# A minibinder interface on a Bradyrhizobium methyltransferase

A loop tryptophan, surrounded by side chains from two binder helices, is the most distinctive residue of this site on a class I SAM-dependent methyltransferase from Bradyrhizobium. All structures and outcomes described here come from a structure prediction model, and none has been measured.

Target sequence: MKPELEAVYQSIFDRDLAGLGIPNTFYPLGGAANYSFLYLILRAAQEHEIRSIVELGAGQTTLLLDALRRKHVIKTDAIVTMENDRFWASHIGGKVTHEIKCVPLRATRTADLQYSGYDLTNVDLPSKIDLLLIDGPVGWGSPDLTFARLGALPILDHLNTDEGFLIVVDDAEREGEKALVANISSTLQGRGVSFHQGQVTALKRQVVFASGNMSAAAFY

Starting minibinder, 91 residues: NRKKKEAEELKKRIAELAEEFEEVAEALKKANPEKLAEIYAKIAKLSVKYYAIAEEFDKMDKYLLKNGDYKRAKELGEAFKELERAIAELQ

Computed backbone of the complex, before any changes:
């Protein structure tokens, strides 16, 4: 990790928020999205027209998306935010203008791995996803949670491969998220999807998969 | 044994830190402008404690899960979840 770079991303993020007239109420402390993650989202939203968003895990990224929508930096209403923890769904849901879908976890097996991932049965996903944020469920406290974020893999079927997409994996330094990154890469390669893989490292690591008109985000 | 005792002590330290964050969050809601510097300085000190505890939590969680001590891993995880919720009140 490169914790010294957190202040650099904070400085950039603060400047850009001020330019947009958004009050900085973000306290990326604890498990909340750190400044490098918030920076990635903000820059992508400023540089690209994002028409659909799927977000796994509710938190500060959800607050940022809402603020950007209210300032018309993000102009779409096609935002799906999933959260399995009722506290977080309620806490963040009370602060944003779009619905937070409280989605339970379901026991799943992929190859030799057992884990509990979001139960997508009753979730209406956009037909073409421009931005996929993978920041939940938590990966600790139970053996079925270490690889929980592998539950995001079915969502890859809905990526906007025609025009371009951006995937951001938070906590990419953790074992389960490393496995997710490897599985995203192999899935996209196996489907013949052109993409770039990048990373940003500060207090945490984010891994980015960017394609088409969003390819520049892999190099932020 | 030693690791089980360490897990129990870490759980107590997590709970204590959660209480400190709850107190400062409440103080922040009630603060007049003249008290804000003192409150923000305390948040900065608690943030340093948090990162030390979060590193210890990550190591102990992995150890407990690797050794099949799922009950202690769950109890420690619930304490850490409450810490994260206490921090959320700062927003």
């Amino acid at each position: 990790m490169k914790p010294e770079l957190e202040a650099v991303y904070q400085s950039i993020f603060d400047r850009d928020l001020a330019g947009l007239g958004i009050p900085n109420t973000f306290y990326p402390l604890g498990g909340a999205a750190n400044y490098s993650f918030l920076y990635l989202i903000l820059r992508a939203a400023q540089e690209h027209e994002i028409r659909s968003i799927v977000e796994l895990g509710a938190g500060q990224t959800t607050l940022l998306l809402d603020a950007l929508r209210r300032k018309h930096v993000i102009k779409t209403d096609a935002i799906v935010t999933m959260e399995n923890d009722r506290f977080w769904a309620s806490h963040i849901g009370g602060k944003v203008t779009h619905e937070i879908k409280c989605v339970p976890l379901r026991a799943t097996r992929t190859a030799d791995l057992q884990y509990s991932g979001y139960d997508l049965t009753n979730v209406d996903l956009p037909s073409k996803i421009d931005l996929l944020l993978i920041d939940g469920p938590v990966g600790w406290g139970s053996p079925d949670l270490t690889f929980a974020r592998l539950g995001a893999l079915p969502i890859l079927d809905h990526l906007n491969t025609d025009e371009g997409f951006l995937i951001v994996v938070d906590d990419a330094e953790r074992e389960g998220e490393k496995a997710l990154v490897a599985n995203i890469s192999s899935t996209l390669q196996g489907r013949g999807v052109s993409f770039h893989q990048g990373q940003v490292t500060a207090l945490k690591r984010q891994v980015v998969f960017a394609s088409g008109n969003m390819s520049a985000a892999a190099f932020y | 044994n030693r690791k089980k005792k360490e897990a129990e002590e870490l759980k107590k330290r997590i709970a204590e830190l959660a209480e400190e964050f709850e107190e400062v969050a409440e103080a922040l809601k009630k603060a007049n402008p003249e008290k804000l510097a003192e409150i923000y300085a305390k948040i900065a000190k608690l943030s340093v404690k948090y990162y030390a505890i979060a590193e210890e939590f990550d190591k102990m969680d992995k150890y407990l899960l690797k050794n099949g001590d799922y009950k202690r891993a769950k109890e420690l995880g619930e304490a850490f979840k409450e810490l994260e919720r206490a921090i959320a009140e700062l927003q």

The binder meets the target mainly through helices 2 and 3. At one end they enclose that tryptophan, W140, and reach the target's P143 and R174. Further along they cross the target loop around L29 and approach the helix bearing the target's F87, W88 and H91. Each trial makes one mutation in the parent, the best design so far, and is compared with it.

## Around the rim of the interface

Trial 1 changes E to P at position 84, in binder helix 3, where the glutamate lies against target G30 and hydrogen bonds to the backbone of G31. Predicted affinity is essentially unchanged, and the mutation is not kept. Proline gives up both contacts and rests on target W88 instead, which suggests that the glutamate's hydrogen bond brings little net benefit.

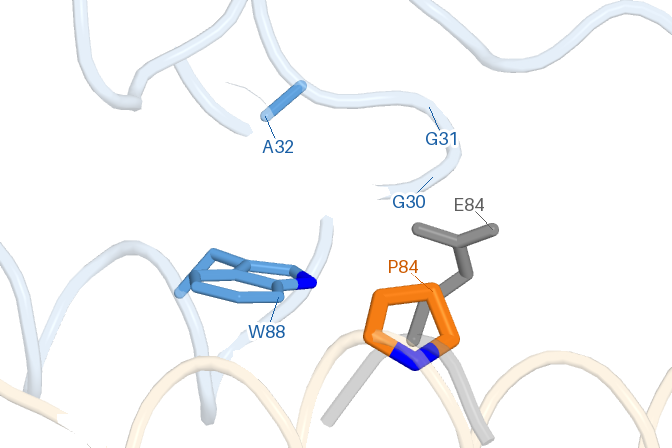
E to P at position 84 near target G30, G31 and W88, with the old side chain in gray, the new one in orange and target residues in blue. Dashes in these pictures mark polar contacts in a single prediction; the text follows the consensus of the predictions, so the two can differ.

Binder Y70, also in helix 3, leans on target P143. Trial 2, Y to N at position 70, ranks level with the parent, so tyrosine stays. Asparagine still reaches P143, and this contact apparently does not require an aromatic ring.

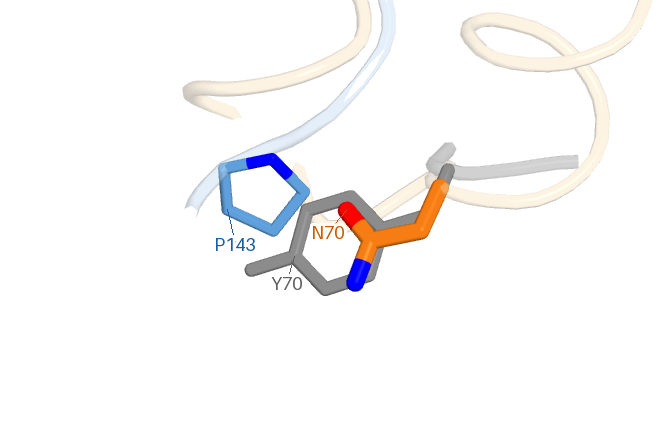
Y to N at position 70, beside target P143.

Trial 3 makes the mutation Q to T at position 91, the binder's C-terminus, where glutamine touches and hydrogen bonds to target Q60. The calculation has no clear preference, and the parent is retained. Threonine leaves Q60 for the target's Y27, while its backbone hydrogen bonds to target K95. One set of contacts may simply offset the other.

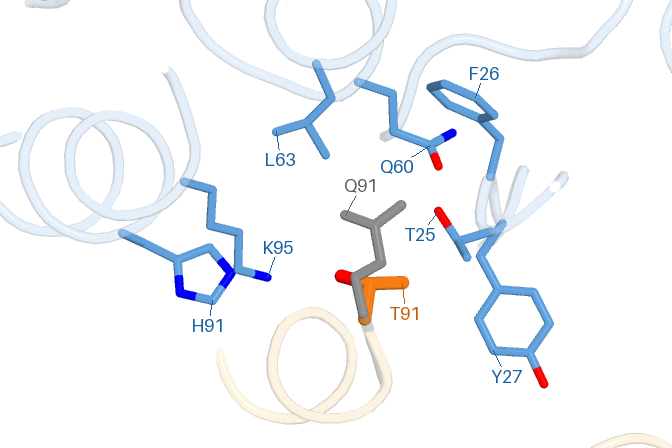
Q to T at position 91, with target Y27, Q60 and K95 among the surrounding residues.

In binder helix 2, D58 forms a salt bridge with target R174. Changing D to N at position 58 in trial 4 is expected to leave affinity about the same, and is not carried forward. Asparagine hydrogen bonds to the same arginine, and binder L90 gains a contact with target Y27. A neutral polar partner seems sufficient for R174.

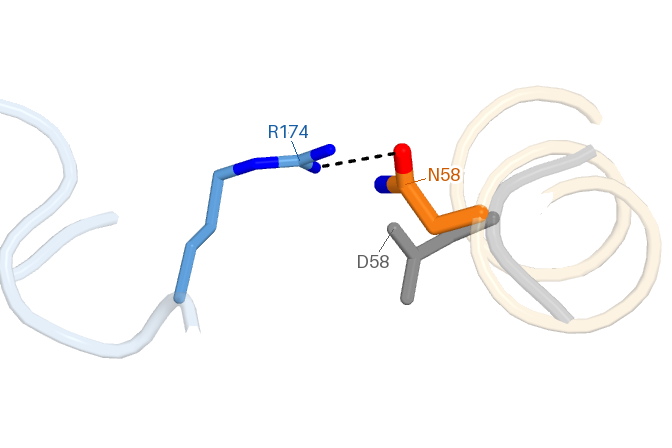
D to N at position 58, opposite target R174.

## The target loop from Y27 to G31

Trial 5 changes S to E at position 47, where the short serine of binder helix 2 touches target L29. Predicted affinity increases, and this design becomes the parent. Glutamate keeps the L29 contact and extends to target Y27, lying against it and forming a hydrogen bond. Binder I87 and L90 also meet Y27, although binder Y50 loses its hydrogen bond to the target's G31 backbone. The likely advantage is reach: glutamate can place its methylene groups against the loop while offering a carboxylate to the tyrosine.

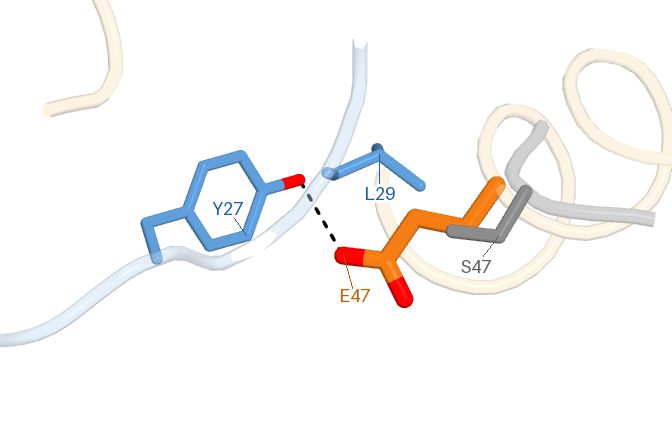
S to E at position 47, alongside target Y27 and L29.

With E47 in place, trial 6 changes E to Q at position 84, replacing the glutamate that contacts target G30 and the G31 backbone. The mutation is predicted to improve binding and joins E47 in the parent. Glutamine itself only grazes target G31, W88 and W140, so its own contacts do not explain the result. Elsewhere, binder Y50 regains its hydrogen bond to G31, and binder Q91 bonds to the backbone of target T25 while losing a backbone hydrogen bond to target K95. Removing a charge from a partly enclosed spot may lower the cost of shedding water. Proline also removes that charge in trial 1, on a different parent, but its poor fit in a helix could cancel the benefit.

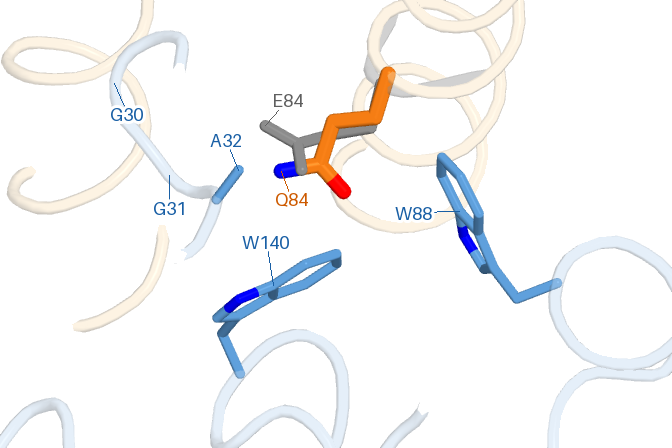
E to Q at position 84, among target G30, G31, W88 and W140.

From binder helix 1, F21 makes only glancing contact with target L29. Trial 7 changes F to W at position 21 and leaves predicted affinity much as it was, so the parent stands. The larger ring settles against target Y27 and L29, and the backbone of binder Q91 again bonds to target K95. These added contacts bring no evident gain, perhaps because other binder residues already cover the loop.

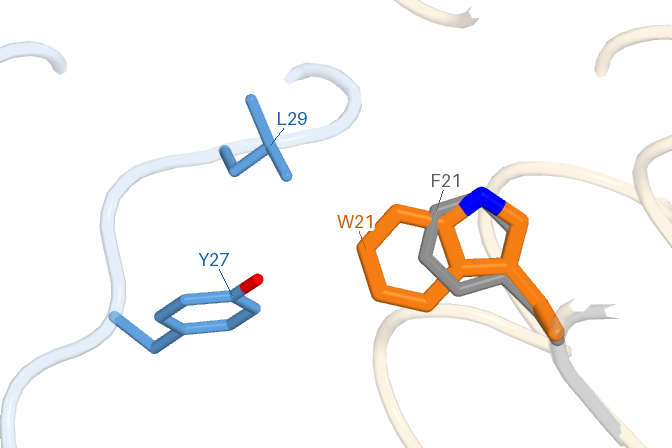
F to W at position 21, facing target Y27 and L29.

## The binder's C-terminal end and its neighbors

Trial 8 changes A to L at position 88, where the alanine of binder helix 3 fits against target F87, W88 and H91. The variant ranks lower and is set aside. Leucine contacts the target's W88, H91 and I92 but no longer its F87, and binder Q84 now rests on target W88. A methyl group probably lets the two helices approach closely, whereas a bulky side chain disturbs the fit even though it is hydrophobic.

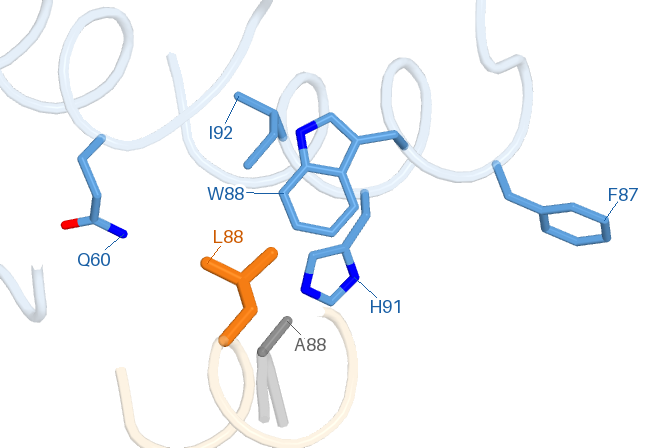
A to L at position 88, against target F87, W88, H91 and I92.

In the parent, binder Q91 lies on target Y27 and hydrogen bonds to target Q60 and the T25 backbone. Trial 9, Q to Y at position 91, is neither favored nor disfavored by the calculation, and glutamine remains. Tyrosine spreads over target Y27, Q60, L63 and W88, with a backbone hydrogen bond to K95. The backbone of binder A88 also bonds to target H91. Broader packing plausibly compensates for the lost glutamine hydrogen bonds.

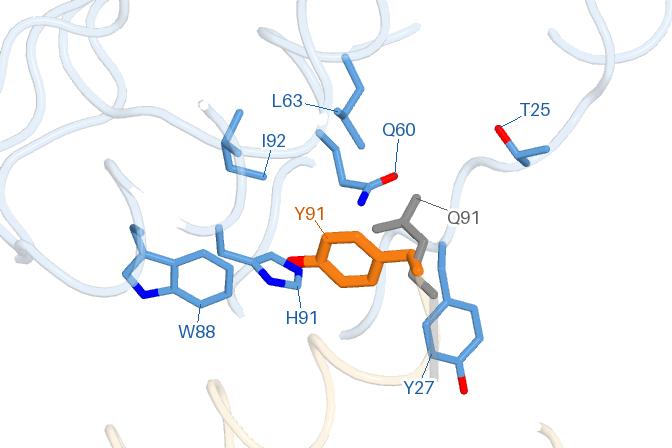
Q to Y at position 91, near target Y27, Q60, L63 and W88.

Trial 10 changes E to N at position 47, where the glutamate touches target Y27 and L29 and hydrogen bonds to the tyrosine. Predicted affinity decreases, so E47 is retained. Like the original serine, asparagine contacts only L29. Binder Y50 and Y51 lose their hold on L29, and binder K81 comes away from target W140. New hydrogen bonds from binder Y51 and Q91 to the target backbone, at P28 and Y27 respectively, apparently do not compensate. Both shorter residues miss Y27, which supports a role for reach, although length and charge are not tested separately.

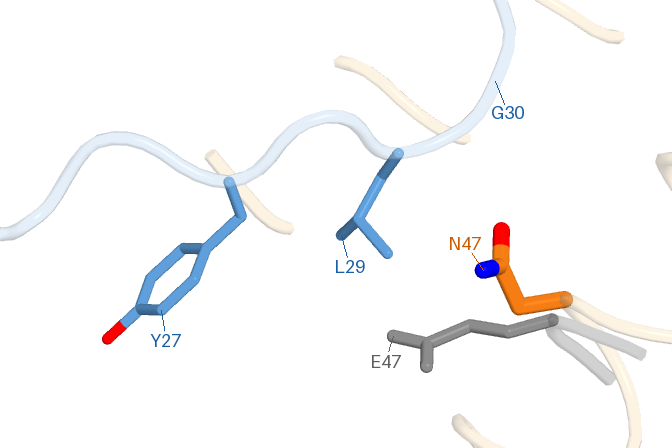
E to N at position 47, next to target Y27, L29 and G30.

Trial 11 changes Q to L at position 91, replacing the glutamine that engages target T25, Y27 and Q60. This mutation is expected to reduce affinity and is dropped. Leucine keeps only the Y27 contact, while binder I87 and L90 both lose theirs with that ring. Glutamine, threonine and tyrosine each leave the terminus hydrogen bonded to the target, through side chain or backbone. Leucine does not, which may loosen the end of the helix.

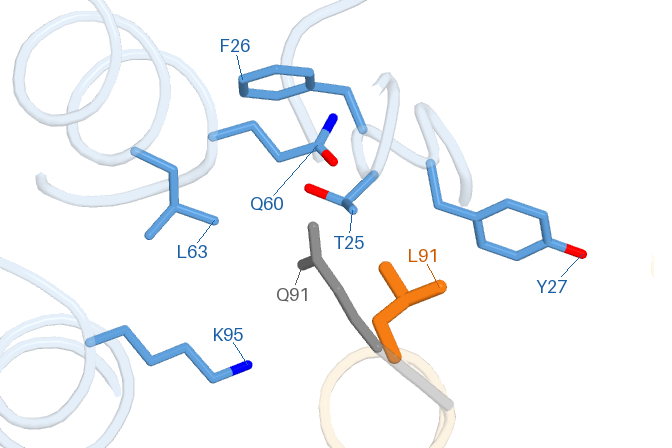
Q to L at position 91, shown with target T25, Y27, Q60 and K95.

## Contacts at target F87 and W140

Binder R85 forms a salt bridge with target D85 and lies against target F87. With R to K at position 85, trial 12 ranks about equal to the parent, which is kept. Lysine preserves the F87 contact without the salt bridge, suggesting that the ion pair contributes little.

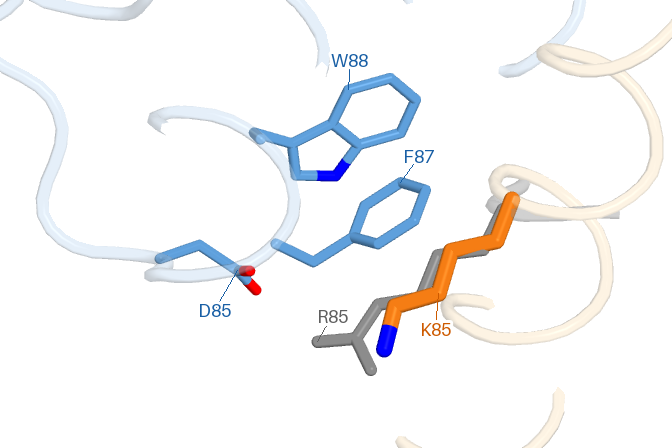
R to K at position 85, beside target D85, F87 and W88.

Trial 13 changes F to Y at position 57, a residue of binder helix 2 that sits against target W140. No appreciable change in binding is predicted, and phenylalanine stays. Tyrosine makes the same contact, binder Q84 closes on W140, and the backbone of binder Q91 bonds to target K95. The shared ring probably does the work, as the added hydroxyl finds no hydrogen bond partner on the target.

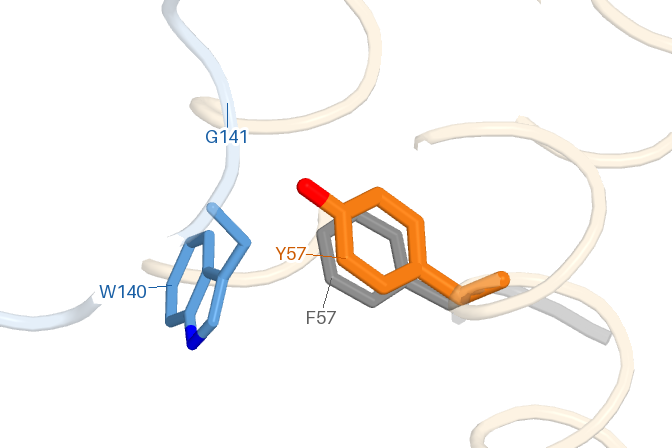
F to Y at position 57, with target W140 and G141.

One helical turn along, binder D61 touches target W140 and hydrogen bonds to the backbone of G141. Trial 14, D to E at position 61, is predicted to impair binding and is not adopted. Glutamate makes both of the same contacts, but binder K81 loses its contact with W140. Because the charge is unchanged, the likely cause is geometric: accommodating an extra methylene may disturb the packing around the tryptophan.

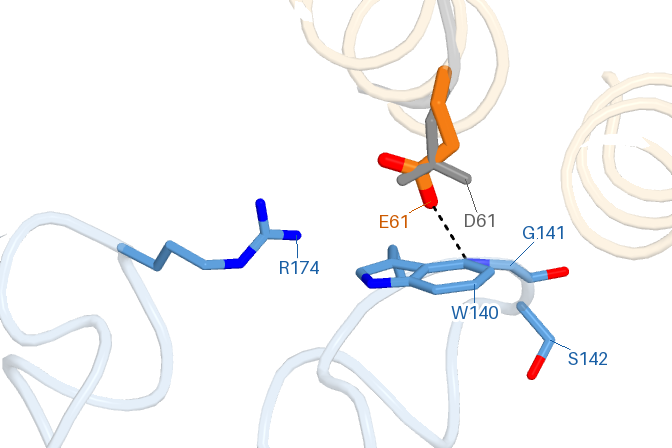
D to E at position 61, near target W140, G141, S142 and R174.

Trial 15 changes R to Q at position 85, removing the arginine that pairs with target D85 and rests on target F87. Predicted affinity holds roughly steady, and the parent is unchanged. Glutamine, like lysine, keeps only the F87 contact, so even the positive charge appears dispensable here.

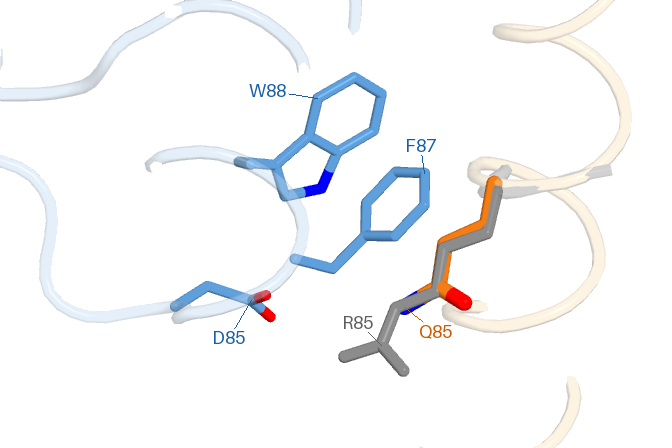
R to Q at position 85, facing target D85, F87 and W88.

## The interface as a whole

The best design overall is that of trial 6, which combines S to E at position 47 with E to Q at position 84. It ranks far higher than the starting design, and its interface is predicted with confidence.

Final sequence: NRKKKEAEELKKRIAELAEEFEEVAEALKKANPEKLAEIYAKIAKLEVKYYAIAEEFDKMDKYLLKNGDYKRAKELGEAFKELQRAIAELQ

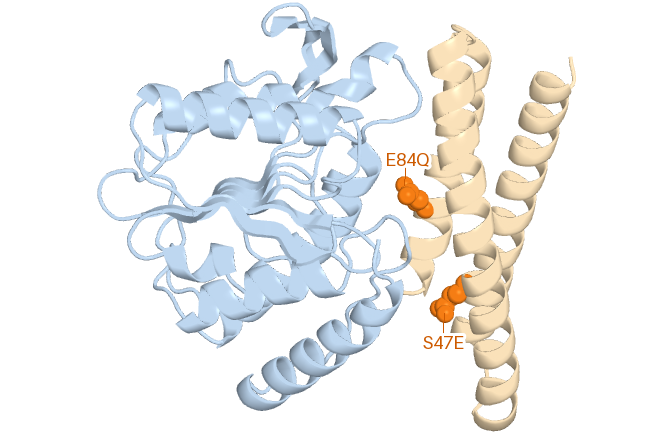
The final complex, with the target in pale blue, the binder in pale orange and the mutated side chains E47 and Q84 as orange spheres.

The predictions favor a binder that holds both target loops. On the loop from Y27 to G31, they prefer glutamate at binder position 47, long enough to touch and hydrogen bond to Y27. Binder Y50, Y51, I87 and L90 supply aromatic and aliphatic packing around it, and neutral glutamine is preferred to glutamate at position 84. Target W140 is enclosed by binder F57, D61, F80 and K81. Either phenylalanine or tyrosine serves at 57, while the short aspartate is favored at 61. Against the target's aromatic helix, binder position 88 does better small, and the terminal position 91 suits a polar residue that stays hydrogen bonded to the target.

Binder positions 21, 58, 70 and 85 tolerate the substitutions tried, and neither salt bridge appears essential on its own. The calculation disfavors a short side chain at 47, a longer acid at 61, and leucine at either 88 or 91.